Biochemist: The target is a DUF3572 domain-containing protein from Hyphomicrobiales.

Target sequence: MLRPIASPDAETLALRALGFLAADSTRIEPFLAATGLGPETLRAAASEPGFLVAVLDHLLGNESLLLEFVGNLSLNPEIIGQAREILAGPYHGDDA

Starting binder: GSAELIVALDELAGRIKAFREKVKGAKVPDAFVPESIKEIILIILEFPLKLIDRLKARLRKAKTEAEKKKAQGETRRAIKPIKENLEELKAI

Computed backbone of the complex, before any changes:
């Protein structure tokens, strides 16, 4: 259950989270508002390495969304944080 | 084996591409949220197509039994989540 996830699993989980947000206007509207994204900017944003991290950060900052998403997949909420750290990656860790 | 997995990956890629064309042709209200949702679906669909290409390449390049087992295992684990994500998107 708390088995560490691999990078492709983290990416797929973030994409499923994005789909979850897109499935309901009440979920996607706050995401678009918080990020400033819309139809003309989404494709460019999606090409940036931080895009999927931003999706997971939105869930991590919105407990009810997070719990609904992981509940639908029968996952522990801790897995979302793990996926986020994998996608943020050591290559963003200039601090090391 | 690897040949059967490559056929399965090709079939899945075909399903994703067919749905992508359906989404591209779908009429949505000329409004901020519906257009954003359409773009998001199209964005999500591109990722599994790229993953499928990578998995096929690994299956074709694998020469040792260890490499073959690794590539086959990676492919088998990937197919179900890709199918599930596609079905989730179709429900939108």
């Amino acid at each position: 259950m708390l088995r560490p996830i691999a990078s492709p699993d983290a990416e797929t989980l973030a994409l499923r989270a994005l789909g979850f947000l897109a499935a309901d206007s009440t979920r996607i509207e706050p995401f678009l508002a918080a990020t400033g994204l819309g139809p003309e900017t989404l494709r460019a944003a999606a090409s940036e390495p931080g895009f999927l991290v931003a999706v997971l950060d939105h869930l991590l900052g919105n407990e009810s969304l997070l719990l609904e998403f992981v509940g639908n997949l029968s996952l522990n909420p801790e897995i979302i944080g793990q996926a986020r750290e994998i996608l943020a990656g050591p290559y963003h860790g200039d601090d090391a | 084996g690897s040949a059967e997995l490559i056929v399965a990956l090709d079939e899945l890629a075909g399903r994703i591409k067919a749905f992508r064309e359906k989404v591209k042709g779908a009429k949505v209200p000329d409004a901020f949220v519906p257009e954003s949702i359409k773009e998001i679906i199209l964005i999500i669909l591109e990722f599994p197509l790229k993953l499928i290409d990578r998995l096929k390449a690994r299956l074709r390049k694998a020469k040792t039994e260890a490499e073959k087992k690794k590539a086959q295992g990676e492919t088998r684990r990937a197919i179900k989540p890709i199918k599930e994500n596609l079905e989730e998107l179709k429900a939108i």

All structures and outcomes here are computed predictions, not measurements. What does the binder substitution F47I do?

Structural biologist: F47, on binder helix 2, rests against target E11, L15 and L52. With isoleucine, predicted affinity decreases sharply. I47 keeps L15 and L52 but loses E11, suggesting that this position needs a longer reach.

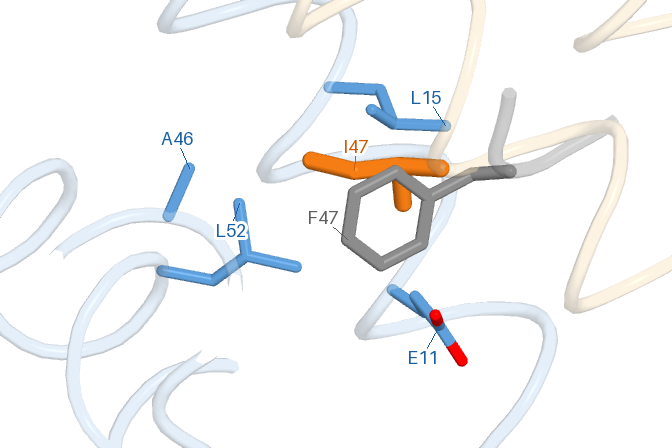
F47I is shown with the old side chain gray, the new one orange, and target E11, L15, A46 and L52 blue. Each close-up shows one of several predicted models, with close polar atoms joined by dashes; the text counts only contacts that most of the models share.

Biochemist: What about V33H, also on helix 2?

Structural biologist: V33 touches target E29. This design is a poorer predicted binder than the start. Histidine meets target L32 instead, while binder F32 leaves target L32, G38 and P39 for E29. The ring probably disturbs how this end of the helix sits.

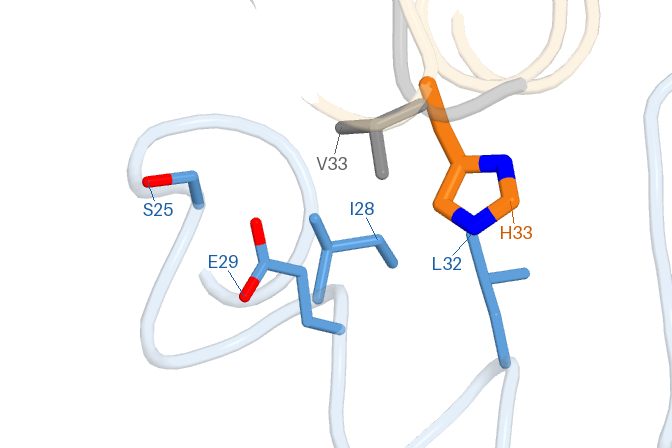
V33H appears with target S25, I28, E29 and L32.

Biochemist: And F47K?

Structural biologist: This again replaces the ring lying against target E11, L15 and L52. Predicted affinity increases, making this the running best. Lysine contacts target L15 and A46 and hydrogen-bonds to the A46 backbone. Its long hydrocarbon stem likely preserves packing while its amine adds a polar anchor.

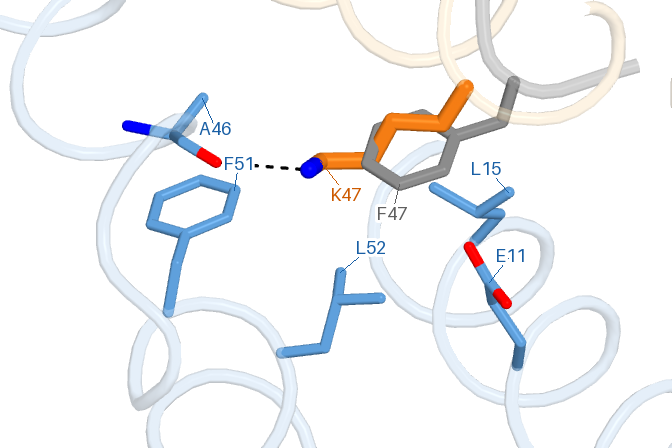
F47K is shown among target E11, L15, A46, F51 and L52.

Biochemist: With K47 in place, how does N85Q fare?

Structural biologist: N85, on binder helix 3, lies against target R16. The calculation strongly disfavors glutamine. It keeps R16 and hydrogen-bonds to the backbone of target L15, but binder I44 and P48 lose L15, and K47 loses its packing against target A46. The new bond may come at the expense of helix 2's fit.

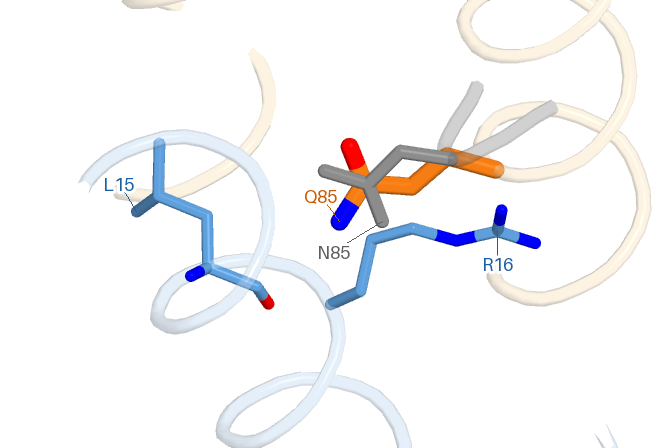
N85Q is drawn beside target L15 and R16.

Biochemist: What happens with I37V?

Structural biologist: I37, on helix 2, contacts target I28. Predicted affinity is about the same, and isoleucine stays. The shorter valine only grazes target A22 and I28, so close packing here seems dispensable.

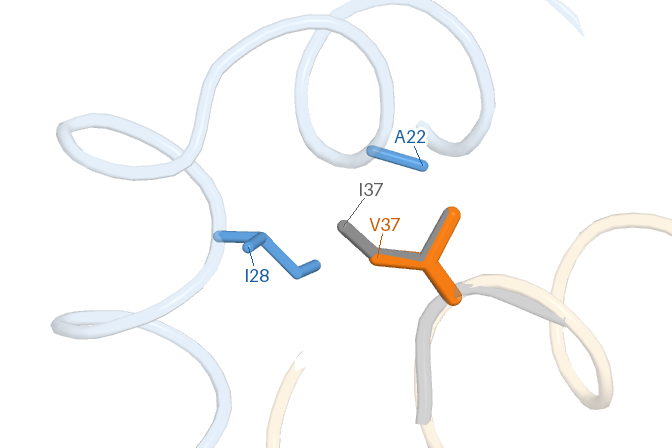
I37V appears near target A22 and I28.

Biochemist: And I92L, at the binder's C terminus?

Structural biologist: In the running best, this loop residue touches target A23. The calculation has no real preference, so I92 remains. Leucine makes the same contact, as one might expect from a hydrophobic side chain of equal size.

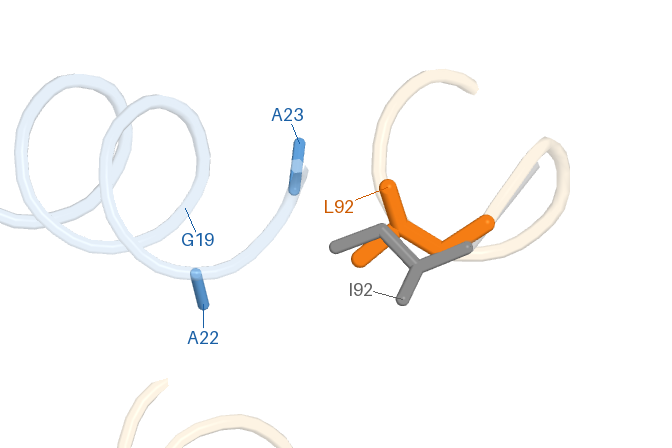
I92L is shown with target G19, A22 and A23.

Biochemist: What does N85F do?

Structural biologist: It replaces the small amide next to target R16, and the design is a much poorer predicted binder. Phenylalanine trades R16 for target L15 and G19. Some contacts form elsewhere, but binder F32 loses target G38 and P39, and V33 loses target E29. The bulky ring may shift the whole binder.

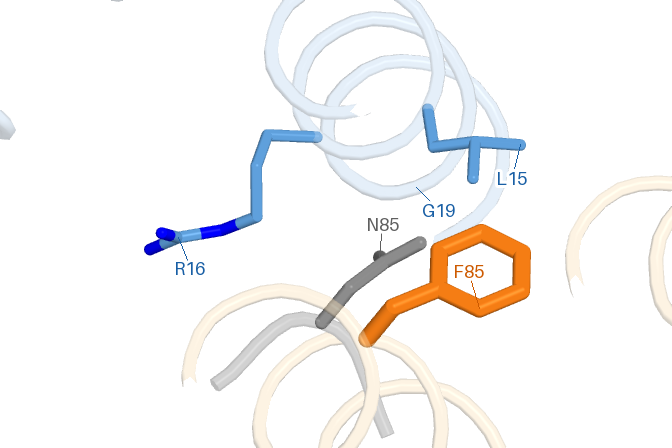
N85F is drawn with target L15, R16 and G19.

Biochemist: How about A78S on helix 3?

Structural biologist: A78 only brushes target P8 and D9. Predicted affinity hardly moves, and the substitution is not kept. Serine is just as peripheral, which probably explains the indifference, although binder E74 gains contact with P8.

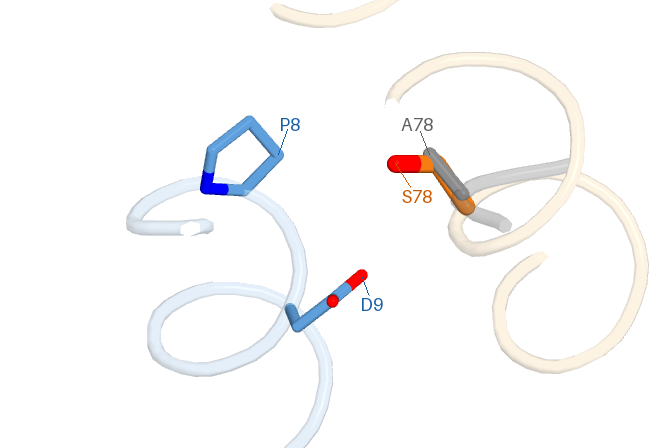
A78S appears beside target P8 and D9.

Biochemist: And P81A, a turn further along?

Structural biologist: P81 scarcely reaches target T12 and R16. The calculation favors alanine, which joins K47 in the running best. A81 settles against T12, binder K47 gains target L52, and binder E74 gains target A6 and P8. Proline cannot donate a helical backbone hydrogen bond, so replacing it plausibly lets helix 3 sit better.

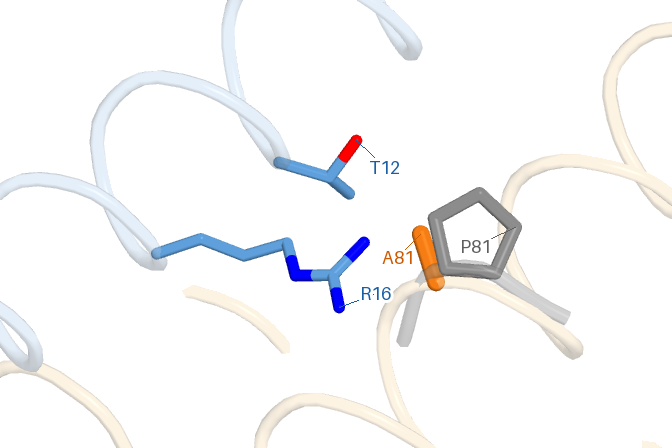
P81A is shown with target T12 and R16.

Biochemist: What does N85Q do now that A81 is present?

Structural biologist: N85 still rests on target R16. This time predicted affinity is essentially unchanged, and asparagine stays. Glutamine touches target L15 and R16 and again bonds to the L15 backbone, but without the earlier losses elsewhere. The helix may accommodate the longer side chain once the proline is gone: a substitution's effect can depend on its neighbors.

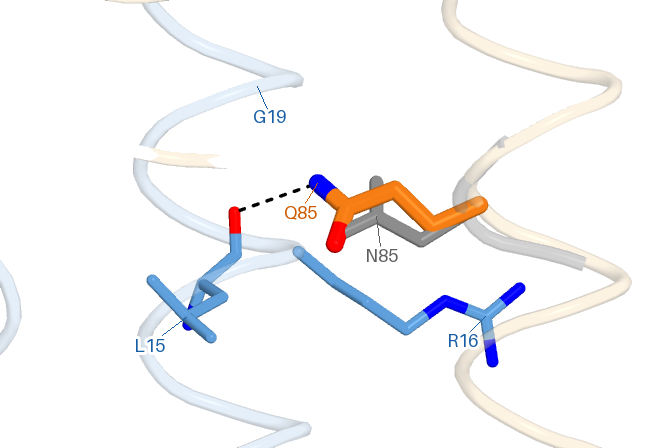
N85Q is drawn alongside target L15, R16 and G19.

Biochemist: What about L51F?

Structural biologist: L51, on helix 2, sits against target P8. Predicted affinity decreases steeply. Phenylalanine still touches P8, but binder L55 loses it, while binder K47 and E74 lose target L52 and A6, respectively. The ring probably takes up too much room for its neighbors to stay seated.

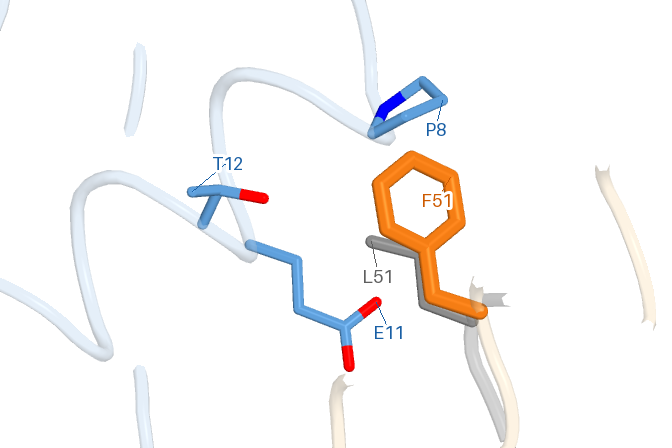
L51F appears with target P8, E11 and T12.

Biochemist: How does K47A compare with the running best?

Structural biologist: K47 contacts target L15, A46 and L52 and bonds to the A46 backbone. The alanine design is a far poorer predicted binder. Only the L15 contact survives, supporting the idea that this position needs length and benefits from a hydrogen-bonding tip.

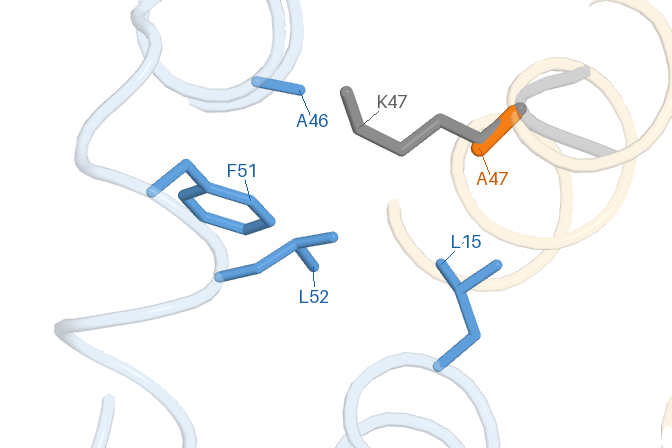
K47A is shown among target L15, A46, F51 and L52.

Biochemist: And S36V?

Structural biologist: S36, on helix 2, touches target L32. Valine is disfavored by the calculation. It reaches target L32, G38, P39 and L42, but binder F32, I37 and E39 lose target L32, I28 and P39, respectively. The branched side chain may act as a wedge, gaining contacts at its neighbors' expense.

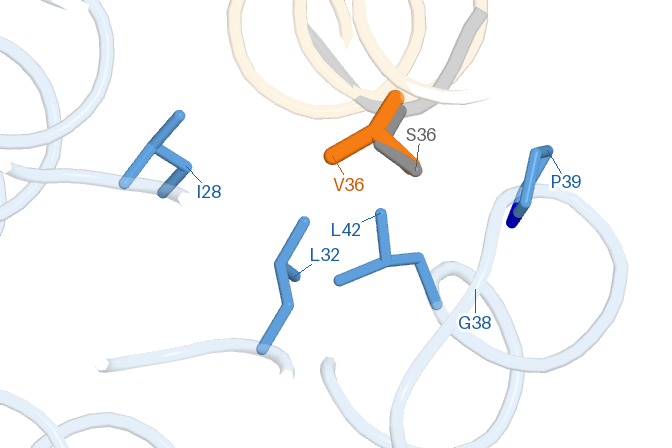
S36V is drawn with target I28, L32, G38, P39 and L42.

Biochemist: What comes of A81L?

Structural biologist: A81 lies against target T12. With leucine, there is a large decrease in predicted affinity. L81 touches target D9 as well as T12, and binder R77 also packs against D9, but I92 loses target A22. The added bulk likely keeps helix 3 from lying as it does with alanine.

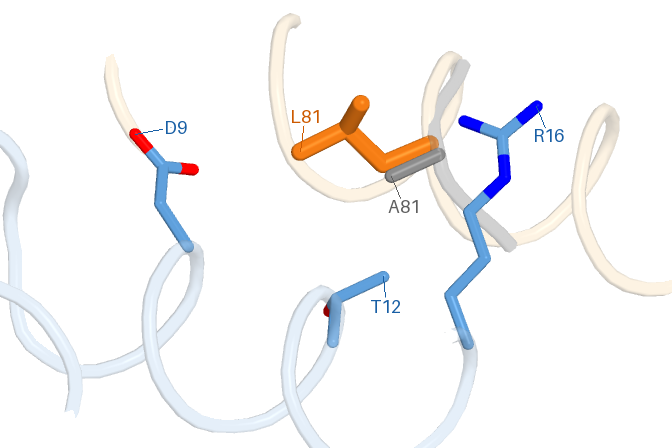
A81L appears beside target D9, T12 and R16.

Biochemist: What about R77P?

Structural biologist: R77, on helix 3, forms a salt bridge with target D9. The calculation heavily disfavors proline, which makes only glancing contact with D9. Losing the charge pair and straining the helix could both contribute, and this design cannot separate them.

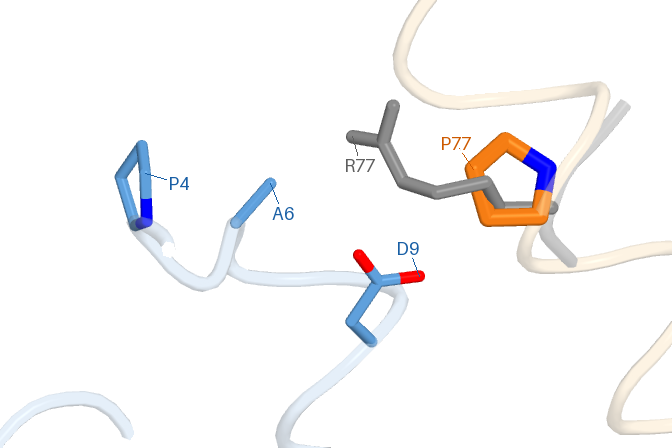
R77P is shown near target P4, A6 and D9.

Biochemist: How does I37Y fare?

Structural biologist: I37 leans on target I28. Tyrosine makes a much poorer predicted binder. It loses I28 and merely skims target A22, while binder F32 comes away from target L32, G38 and P39. Since valine is tolerated despite little contact, the likely problem is fitting the large ring.

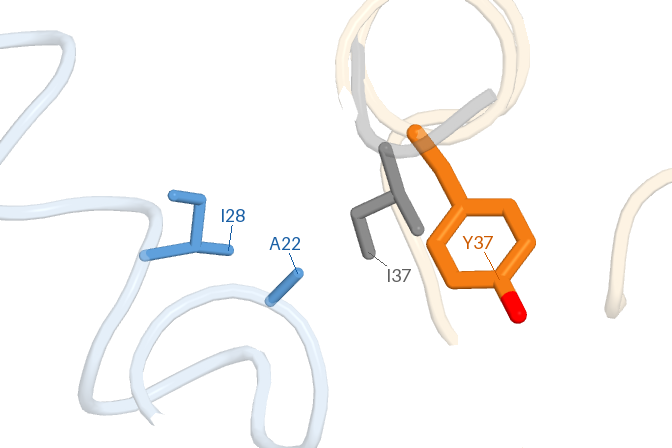
I37Y is drawn beside target A22 and I28.

Biochemist: And V33D?

Structural biologist: V33 sits against target E29. Predicted affinity decreases. Aspartate only just reaches target P39, binder F32 moves from target G38 and P39 to E29, and S36 loses target L32. Repulsion from E29 may contribute, but histidine causes a similar shift, so the position may simply suit a compact nonpolar residue.

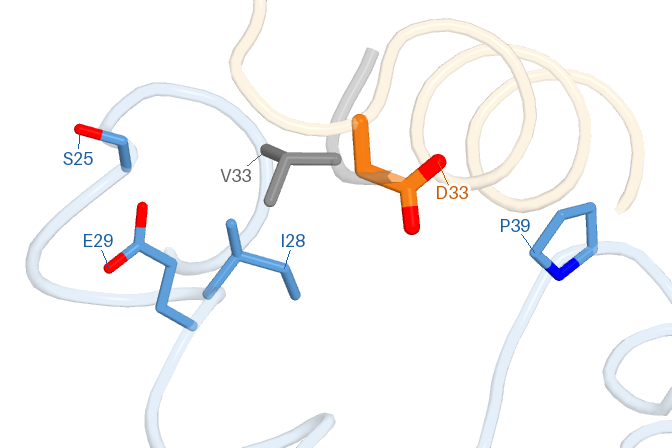
V33D appears with target S25, I28, E29 and P39.

Biochemist: What does F32K do?

Structural biologist: Binder F32, on helix 2, covers target L32, G38 and P39. Predicted affinity stays about level, and phenylalanine is retained. Lysine makes only faint contact with target L37, G38 and P39. The ring therefore seems dispensable, and its displacement in earlier designs may be a symptom of poor fit more than the cause.

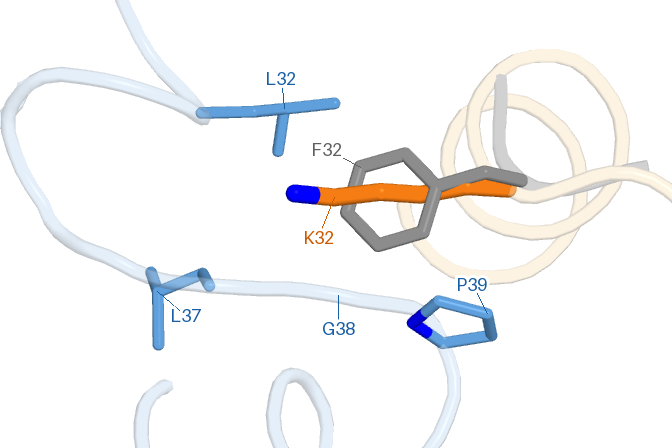
F32K is shown with target L32, L37, G38 and P39.

Biochemist: Which design is best overall?

Structural biologist: The one carrying F47K and P81A, a far better predicted binder than the start, with a confidently modelled interface.

Final binder: GSAELIVALDELAGRIKAFREKVKGAKVPDAFVPESIKEIILIILEKPLKLIDRLKARLRKAKTEAEKKKAQGETRRAIKAIKENLEELKAI

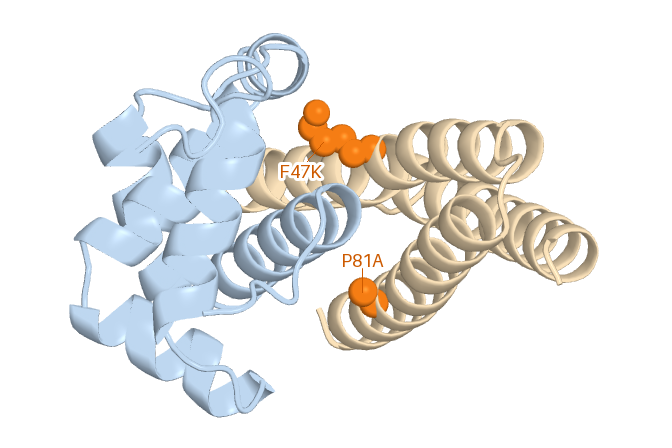
The final complex shows the target in pale blue and the binder in pale orange, with the side chains from F47K and P81A as orange spheres.

Biochemist: What does this target want from a binder?

Structural biologist: The predictions favor a largely hydrophobic helix 2 beside a more polar helix 3. Binder I40, I43 and I44 cover a patch formed by target L18, I28, L42, A46 and F51. Around it, salt bridges join binder E39 to target R43, R54 to target E11, R77 to target D9, and E84 and E88 to target R16. Of these binder positions only 77 is varied, so the others' importance is inferred from the structure.

The clearest preferences are for lysine at binder position 47, long enough to pack and bond to the target backbone, and a small, helix-friendly alanine at 81. The calculation also favors keeping compact valine at 33, small serine at 36, leucine at 51 and an amide at 85, with glutamine tolerated only alongside A81. It accepts lysine at 32, valine at 37 and leucine at 92.

The predictions argue against short side chains at 47, proline at 77 or 81, histidine or aspartate at 33, extra bulk at 36 or 81, and aromatic rings at 37, 51 or 85. New contacts tend to be favored only when the neighboring residues stay well seated.